# Editing a minibinder against a ubiquitin-like domain-containing protein

The target is a ubiquitin-like domain-containing protein from Scenedesmaceae, or possibly one domain of it: MDLGQLEATKAAWGDERAKEIAQEEGQDCSIVLQLPDGTQHPHTFKMGATVAYVKLQVEQAYSIPMGKQKLTTSQGKTLIDPLSLADCPGITPDAACLVLVSEIGE

The starting design is a 68-residue minibinder: SLARKLRMIKKNLDYIAEQLAIIDMFSKFGIENPGKLSKKEEKTVSNEISIAIENIKDAIESIIDTIQ

The binder lays two helices across the site. Its first helix meets a helical stretch of the target bearing Leu3, Leu6, Lys10, Trp13 and Arg17, along with a largely nonpolar target loop from Ile80 to Leu83 and the nearby Asp87. Its second helix runs from target Leu3, past target Ile104, to target Lys70, Thr78 and Lys77.

All structures and binding effects here are computed, and none has been tested by experiment. Each variant makes one edit to the working design, meaning the best binder so far.

## 1. Asp58 to Asn

If the binder carried Asp58 to Asn, would its binding get stronger? No, it is predicted to weaken instead. On the second helix, Asp58 forms a salt bridge with target Lys70 and rests against target Thr78. Asn, similar in size but neutral, keeps only the Thr78 contact, which suggests that the charge is useful. Asp58 stays.

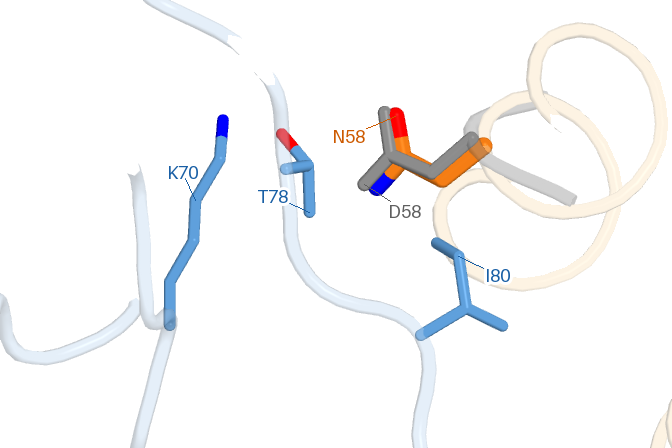
Binder Asp58 to Asn, with the old side chain in gray, the new one in orange, and target Lys70, Thr78 and Ile80 in blue. Throughout, dashed lines are the polar contacts of just the one model drawn; the discussion ignores those that don't recur across predictions.

## 2. Thr66 to Ile

Good or bad for binding: Thr66 to Ile? Neither, by prediction. Near the end of the second helix, neither side chain makes lasting contact with the target, so the added nonpolar surface seems to have nothing to cover. Thr66 stays.

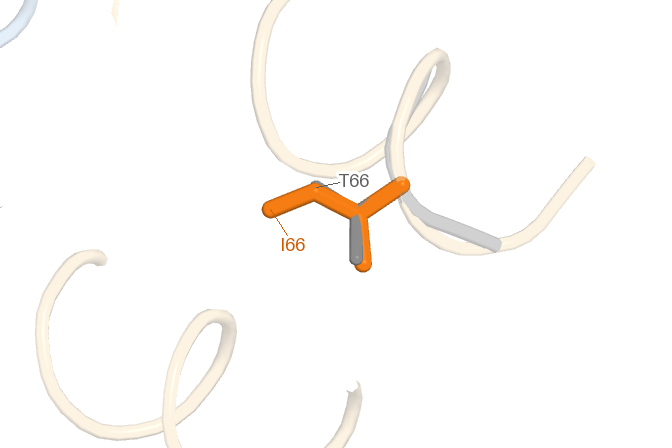
Binder Thr66 to Ile, with no target residue close enough to draw.

## 3. Ser46 to Tyr

Would Ser46 to Tyr help or hurt the interaction? Neither, really, in the model. Ser46, on the second helix, has no consistent partner on the target, and even the much larger Tyr finds none. The edit is dropped.

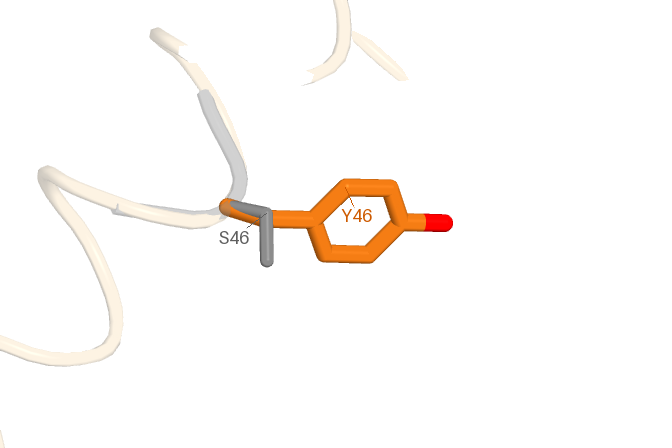
Binder Ser46 to Tyr, with no target residue within drawing range.

## 4. Met8 to Ile

With Met8 to Ile, would the binder hold the target more tightly? Yes, binding is predicted to strengthen. Both side chains reach from the first helix to target Leu83 and Asp87, so the contacts alone do not explain the gain. The stiffer, branched Ile may fit that surface with less loss of freedom. Ile8 enters the working design.

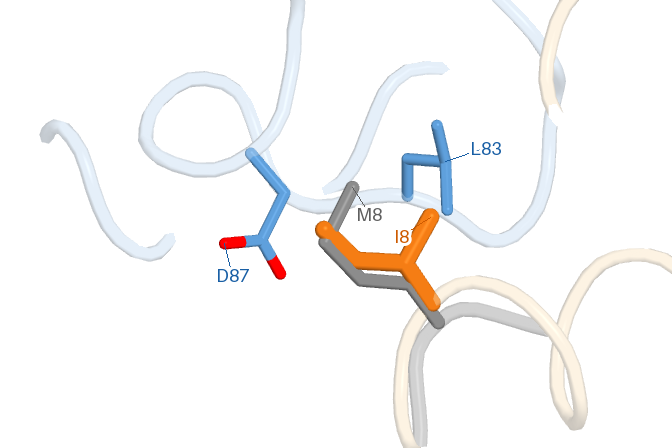
Binder Met8 to Ile beside target Leu83 and Asp87.

## 5. Val45 to Glu

Is Val45 to Glu good or bad for binding? Bad, and by a large predicted margin. Val45, on the second helix, only grazes target Leu3. The variant cannot be placed reliably on the target, so its contacts are unknown. A charge here might disturb nonpolar packing near Leu3 or between the binder's own helices. Val45 stays.

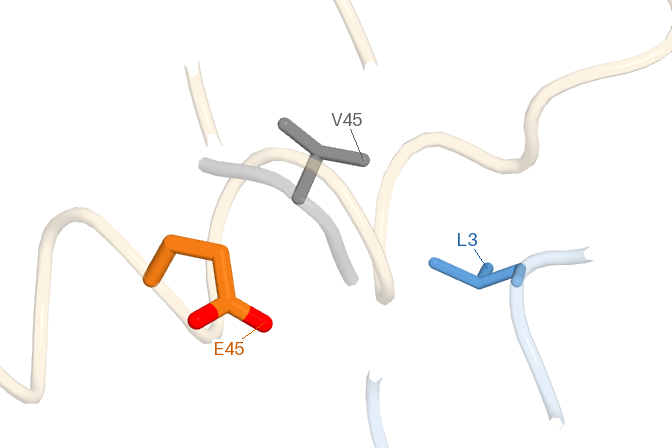
Binder Val45 to Glu near target Leu3, with the variant laid onto the earlier design's pose.

## 6. Glu18 to Gln

Does Glu18 to Gln help or hurt the interaction? It is expected to do neither. Glu18, on the first helix, lies against target Trp13 and forms a salt bridge with target Arg17. Gln preserves the packing and hydrogen-bonds to Arg17, apparently an adequate substitute. The working design keeps Glu18.

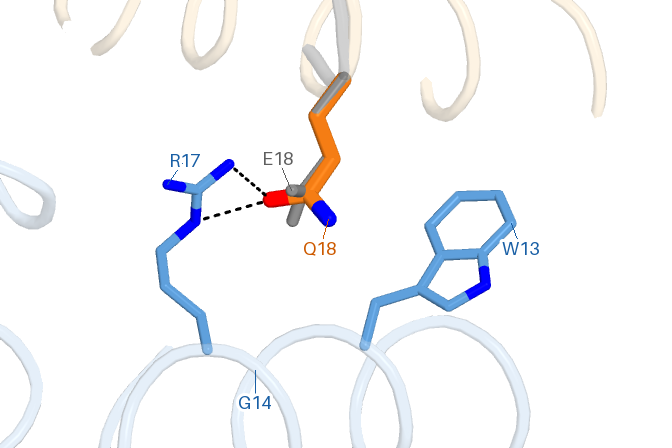
Binder Glu18 to Gln with target Trp13, Gly14 and Arg17.

## 7. Met25 to Arg

If the binder carried Met25 to Arg, would binding get stronger? No, predicted binding stays about the same. Met25, on the first helix, sits against target Leu6 and Thr9. Arg merely brushes these and target Trp13, while binder Ala21 loses its Trp13 contact. The looser packing has no evident cost, but the edit is not kept.

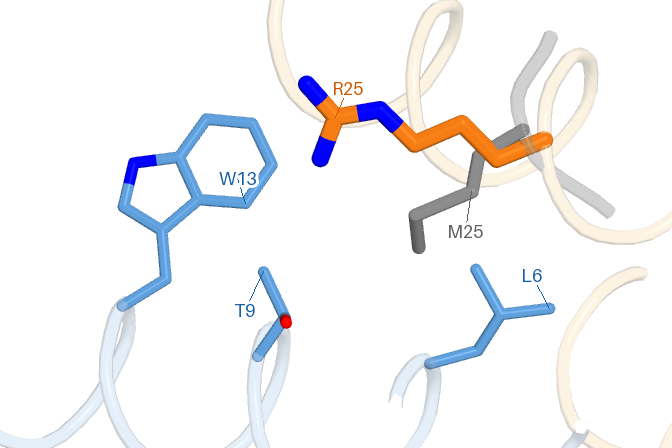
Binder Met25 to Arg with target Leu6, Thr9 and Trp13.

## 8. Phe26 to Tyr

Good or bad for binding: Phe26 to Tyr? Neither good nor bad, as modelled. This first-helix ring still covers target Leu3 and Leu6, which may be its main job. It loses contact with target Glu7, and binder Glu48 no longer sits close to that like charge. Phe26 stays.

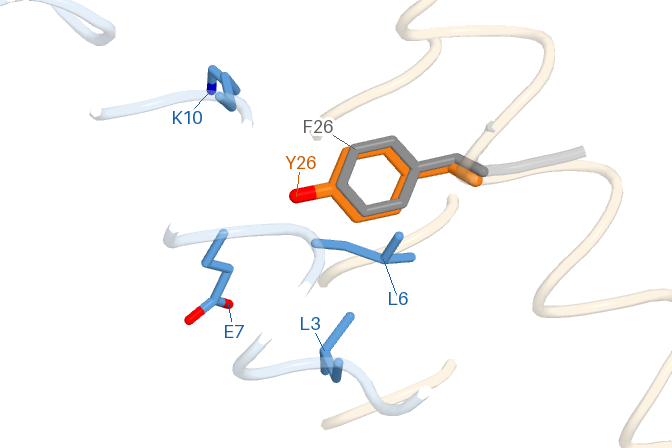
Binder Phe26 to Tyr with target Leu3, Leu6, Glu7 and Lys10.

## 9. Thr44 to Ser

Would Thr44 to Ser help or hurt? Neither, according to the prediction. Thr44, on the second helix, presses against target Leu3. Ser, lacking a methyl group, only skims target Leu3 and Glu7, so that packing probably contributes little. Thr44 is retained.

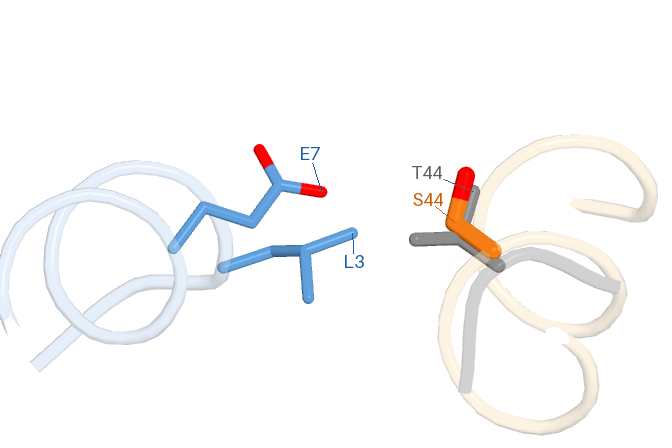
Binder Thr44 to Ser near target Leu3 and Glu7.

## 10. Asp58 to Tyr

Would binding get stronger with Asp58 to Tyr? No, it is computed to weaken. Tyr lies against target Lys70 and Thr78, but offers Lys70 a hydrogen bond in place of a salt bridge. Binder Glu54 also loses its bridge to that lysine. The added packing seems not to repay the lost charge pairing, and Asp58 stays.

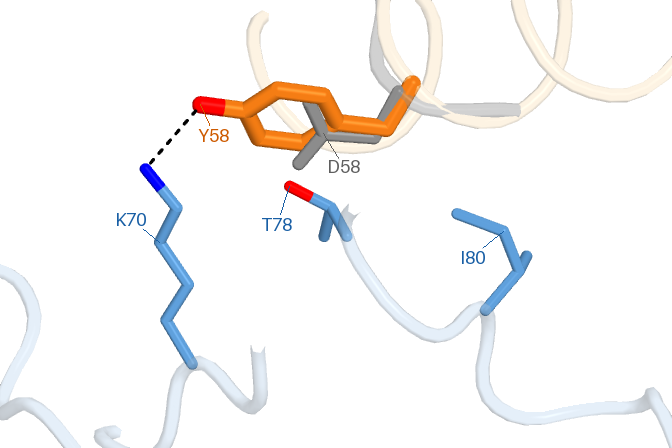
Binder Asp58 to Tyr with target Lys70, Thr78 and Ile80.

## 11. Asn12 to Leu

Is Asn12 to Leu good or bad for binding? Good, the model predicts. The polar Asn12, on the first helix, hardly reaches target Ile80 and Leu83, whereas Leu settles against both. Shielding these nonpolar loop residues from water is the likely benefit. Leu12 joins Ile8 in the working design.

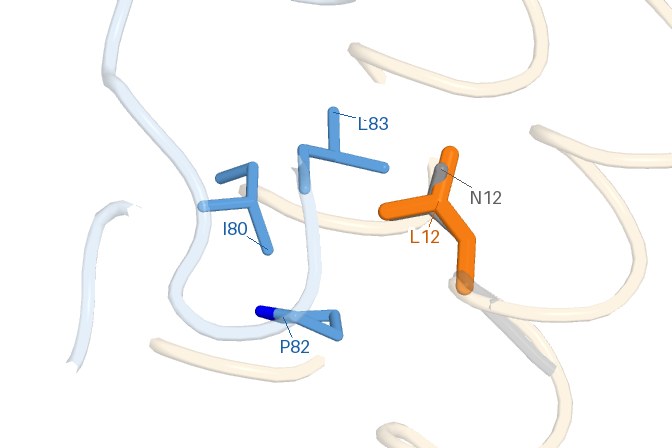
Binder Asn12 to Leu with target Ile80, Pro82 and Leu83.

## 12. Glu54 to Arg

Would Glu54 to Arg help or hurt the interaction? Neither, really, by prediction. This second-helix position trades its salt bridge with target Lys70 for packing against target Ile104. Binder Asp58 loses its Lys70 bridge too, while binder Tyr15 gains contact with target Arg17. The new contacts may compensate, or Asp58 may matter for more than its bridge. Glu54 stays.

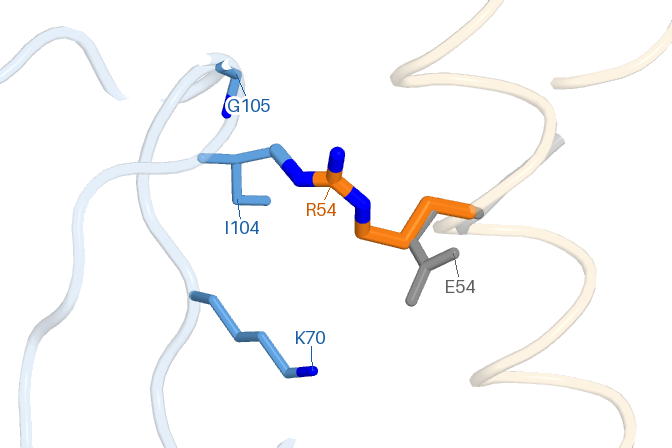
Binder Glu54 to Arg with target Lys70, Ile104 and Gly105.

## 13. Leu12 to Ile

If the binder carried Leu12 to Ile, would it bind more strongly? No, modelled binding is about the same. Ile covers target Ile80 and Leu83 as Leu does, suggesting that either nonpolar shape serves. Binder Ser62 and Asp65 gain packing against target Ile80 and Lys77 respectively, while binder Ile8 and Lys11 lose theirs against Leu83. Leu12 remains.

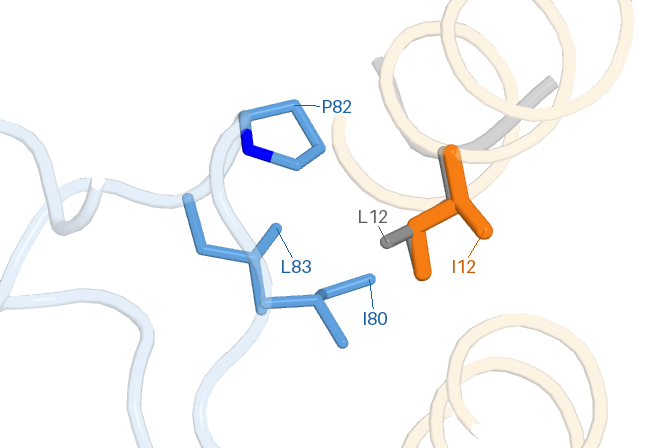
Binder Leu12 to Ile with target Ile80, Pro82 and Leu83.

## 14. Ile8 to Arg

Good or bad for binding: Ile8 to Arg? Bad, as computed. Arg keeps the contacts with target Leu83 and Asp87 and even adds a hydrogen bond to the Asp87 backbone, so lost contacts are not the explanation. A long, charged chain may suit this spot less than a compact nonpolar one. Ile8 stays.

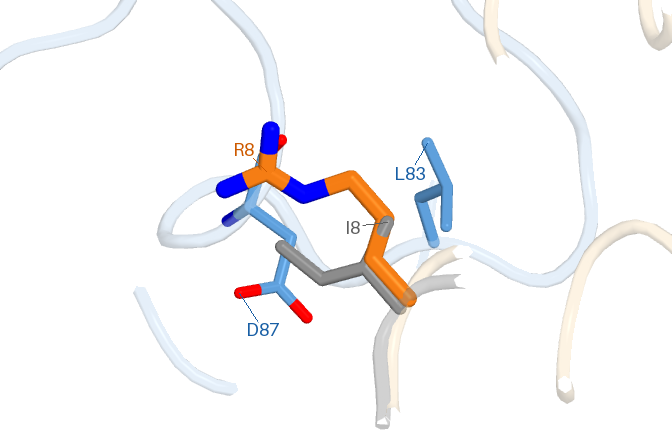
Binder Ile8 to Arg beside target Leu83 and Asp87.

## 15. Arg4 to Phe

Does Arg4 to Phe help or hurt? It is predicted to do neither. Early in the first helix, Arg4 hydrogen-bonds to the backbone of target Ala86 and pairs with the charge of target Asp87. Phe only grazes them. Those polar links may be worth little at the rim, where water competes for them. Arg4 is retained.

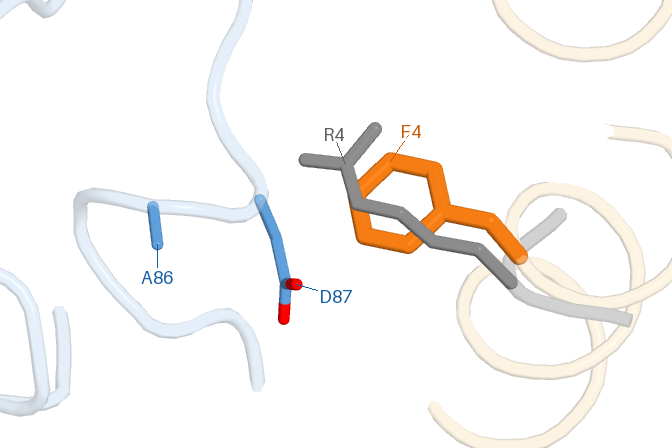
Binder Arg4 to Phe near target Ala86 and Asp87.

## 16. Glu18 to Phe

Would Glu18 to Phe make binding stronger? No, it is expected to stay about the same. Phe lies against target Trp13 and Arg17, giving up the salt bridge, while binder Asp14 forms its own bridge to Arg17 and perhaps compensates. Binder Met25 gains contact with Trp13, and binder Phe26 loses contact with target Glu7. Glu18 stays.

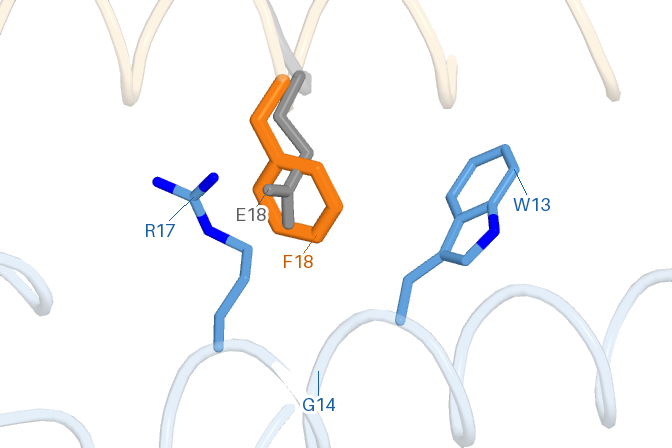
Binder Glu18 to Phe with target Trp13, Gly14 and Arg17.

## 17. Asp58 to Ile

Is Asp58 to Ile good or bad for binding? Bad, in the prediction. Ile touches target Thr78 and Ile80 but cannot pair with target Lys70. Binder Glu54 also loses its Lys70 bridge, and binder Phe26 its contact with target Glu7. With Asn and Tyr faring worse too, the position appears to prefer a negative charge. Asp58 stays.

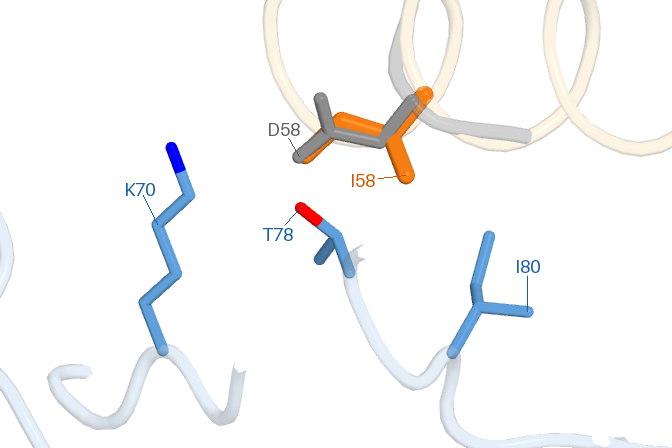
Binder Asp58 to Ile with target Lys70, Thr78 and Ile80.

## 18. Asn55 to Phe

Would Asn55 to Phe help or hurt the interaction? It is predicted to help. Asn55, on the second helix, makes no lasting target contact, but Phe reaches target Gly67 and Ile104. Binder Lys43 also gains contact with target Glu106, and binder Asn47 now meets target Gly105 and hydrogen-bonds to the Glu106 backbone. The ring plausibly fills unused space and steadies the target's tail. Phe55 enters the working design.

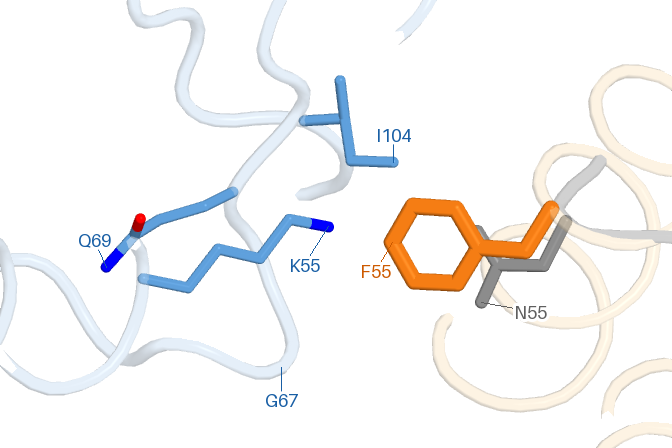
Binder Asn55 to Phe with target Lys55, Gly67, Gln69 and Ile104.

## 19. Thr44 to Lys

If the binder carried Thr44 to Lys, would binding get stronger? No, computed binding stays about the same. Lys keeps the contact with target Leu3 and adds a salt bridge to target Glu7. The cost of ordering a flexible, well-hydrated side chain may cancel that gain. Thr44 stays.

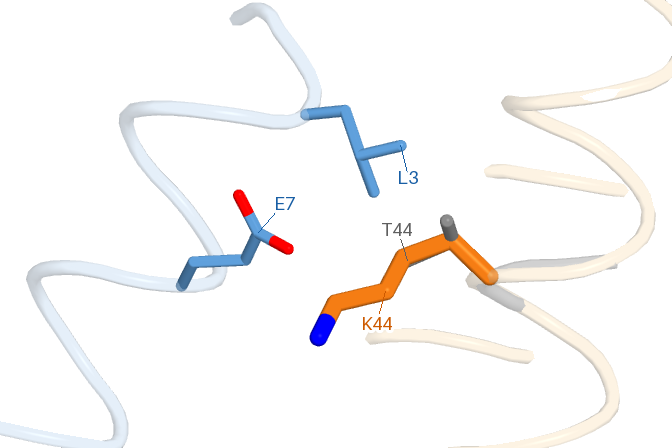
Binder Thr44 to Lys near target Leu3 and Glu7.

## What does this target want from a binder?

The best design combines Met8 to Ile, Asn12 to Leu and Asn55 to Phe. Its interface is modelled with confidence, and it is predicted to bind far better than the starting design.

Its sequence is: SLARKLRIIKKLLDYIAEQLAIIDMFSKFGIENPGKLSKKEEKTVSNEISIAIEFIKDAIESIIDTIQ

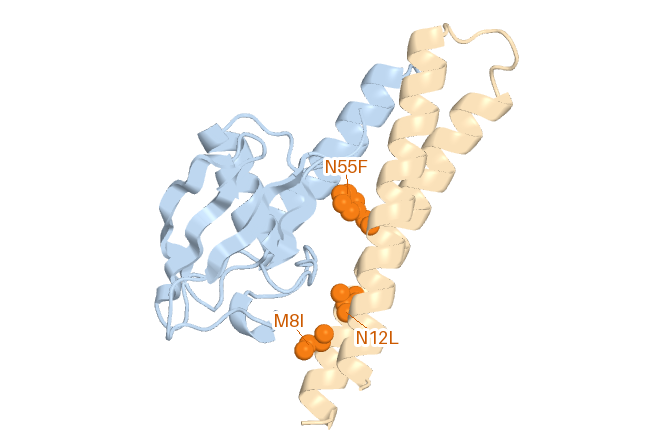
The final complex, with the target in pale blue, the binder in pale orange, and the edited side chains Ile8, Leu12 and Phe55 as orange spheres.

The predictions favor nonpolar side chains where they can reach nonpolar target surface: a compact Ile at binder position 8 by target Leu83, Leu or Ile at 12 against target Ile80 and Leu83, and Phe at 55 against target Gly67 and Ile104. They also favor keeping Asp58 opposite target Lys70, and keeping binder Val45. Binder Tyr15, Ile22, Phe29 and Ile51 supply further packing in the model, though no variant tests them.

Binder positions 4, 18, 25, 26, 44 and 54 accept the replacements tried with little predicted change, and extra bulk at 46 or 66, out of the target's reach, brings nothing. A new salt bridge or hydrogen bond does not by itself ensure a gain. The predictions argue against Arg at 8, neutral replacements for Asp58 and, most strongly, Glu at 45.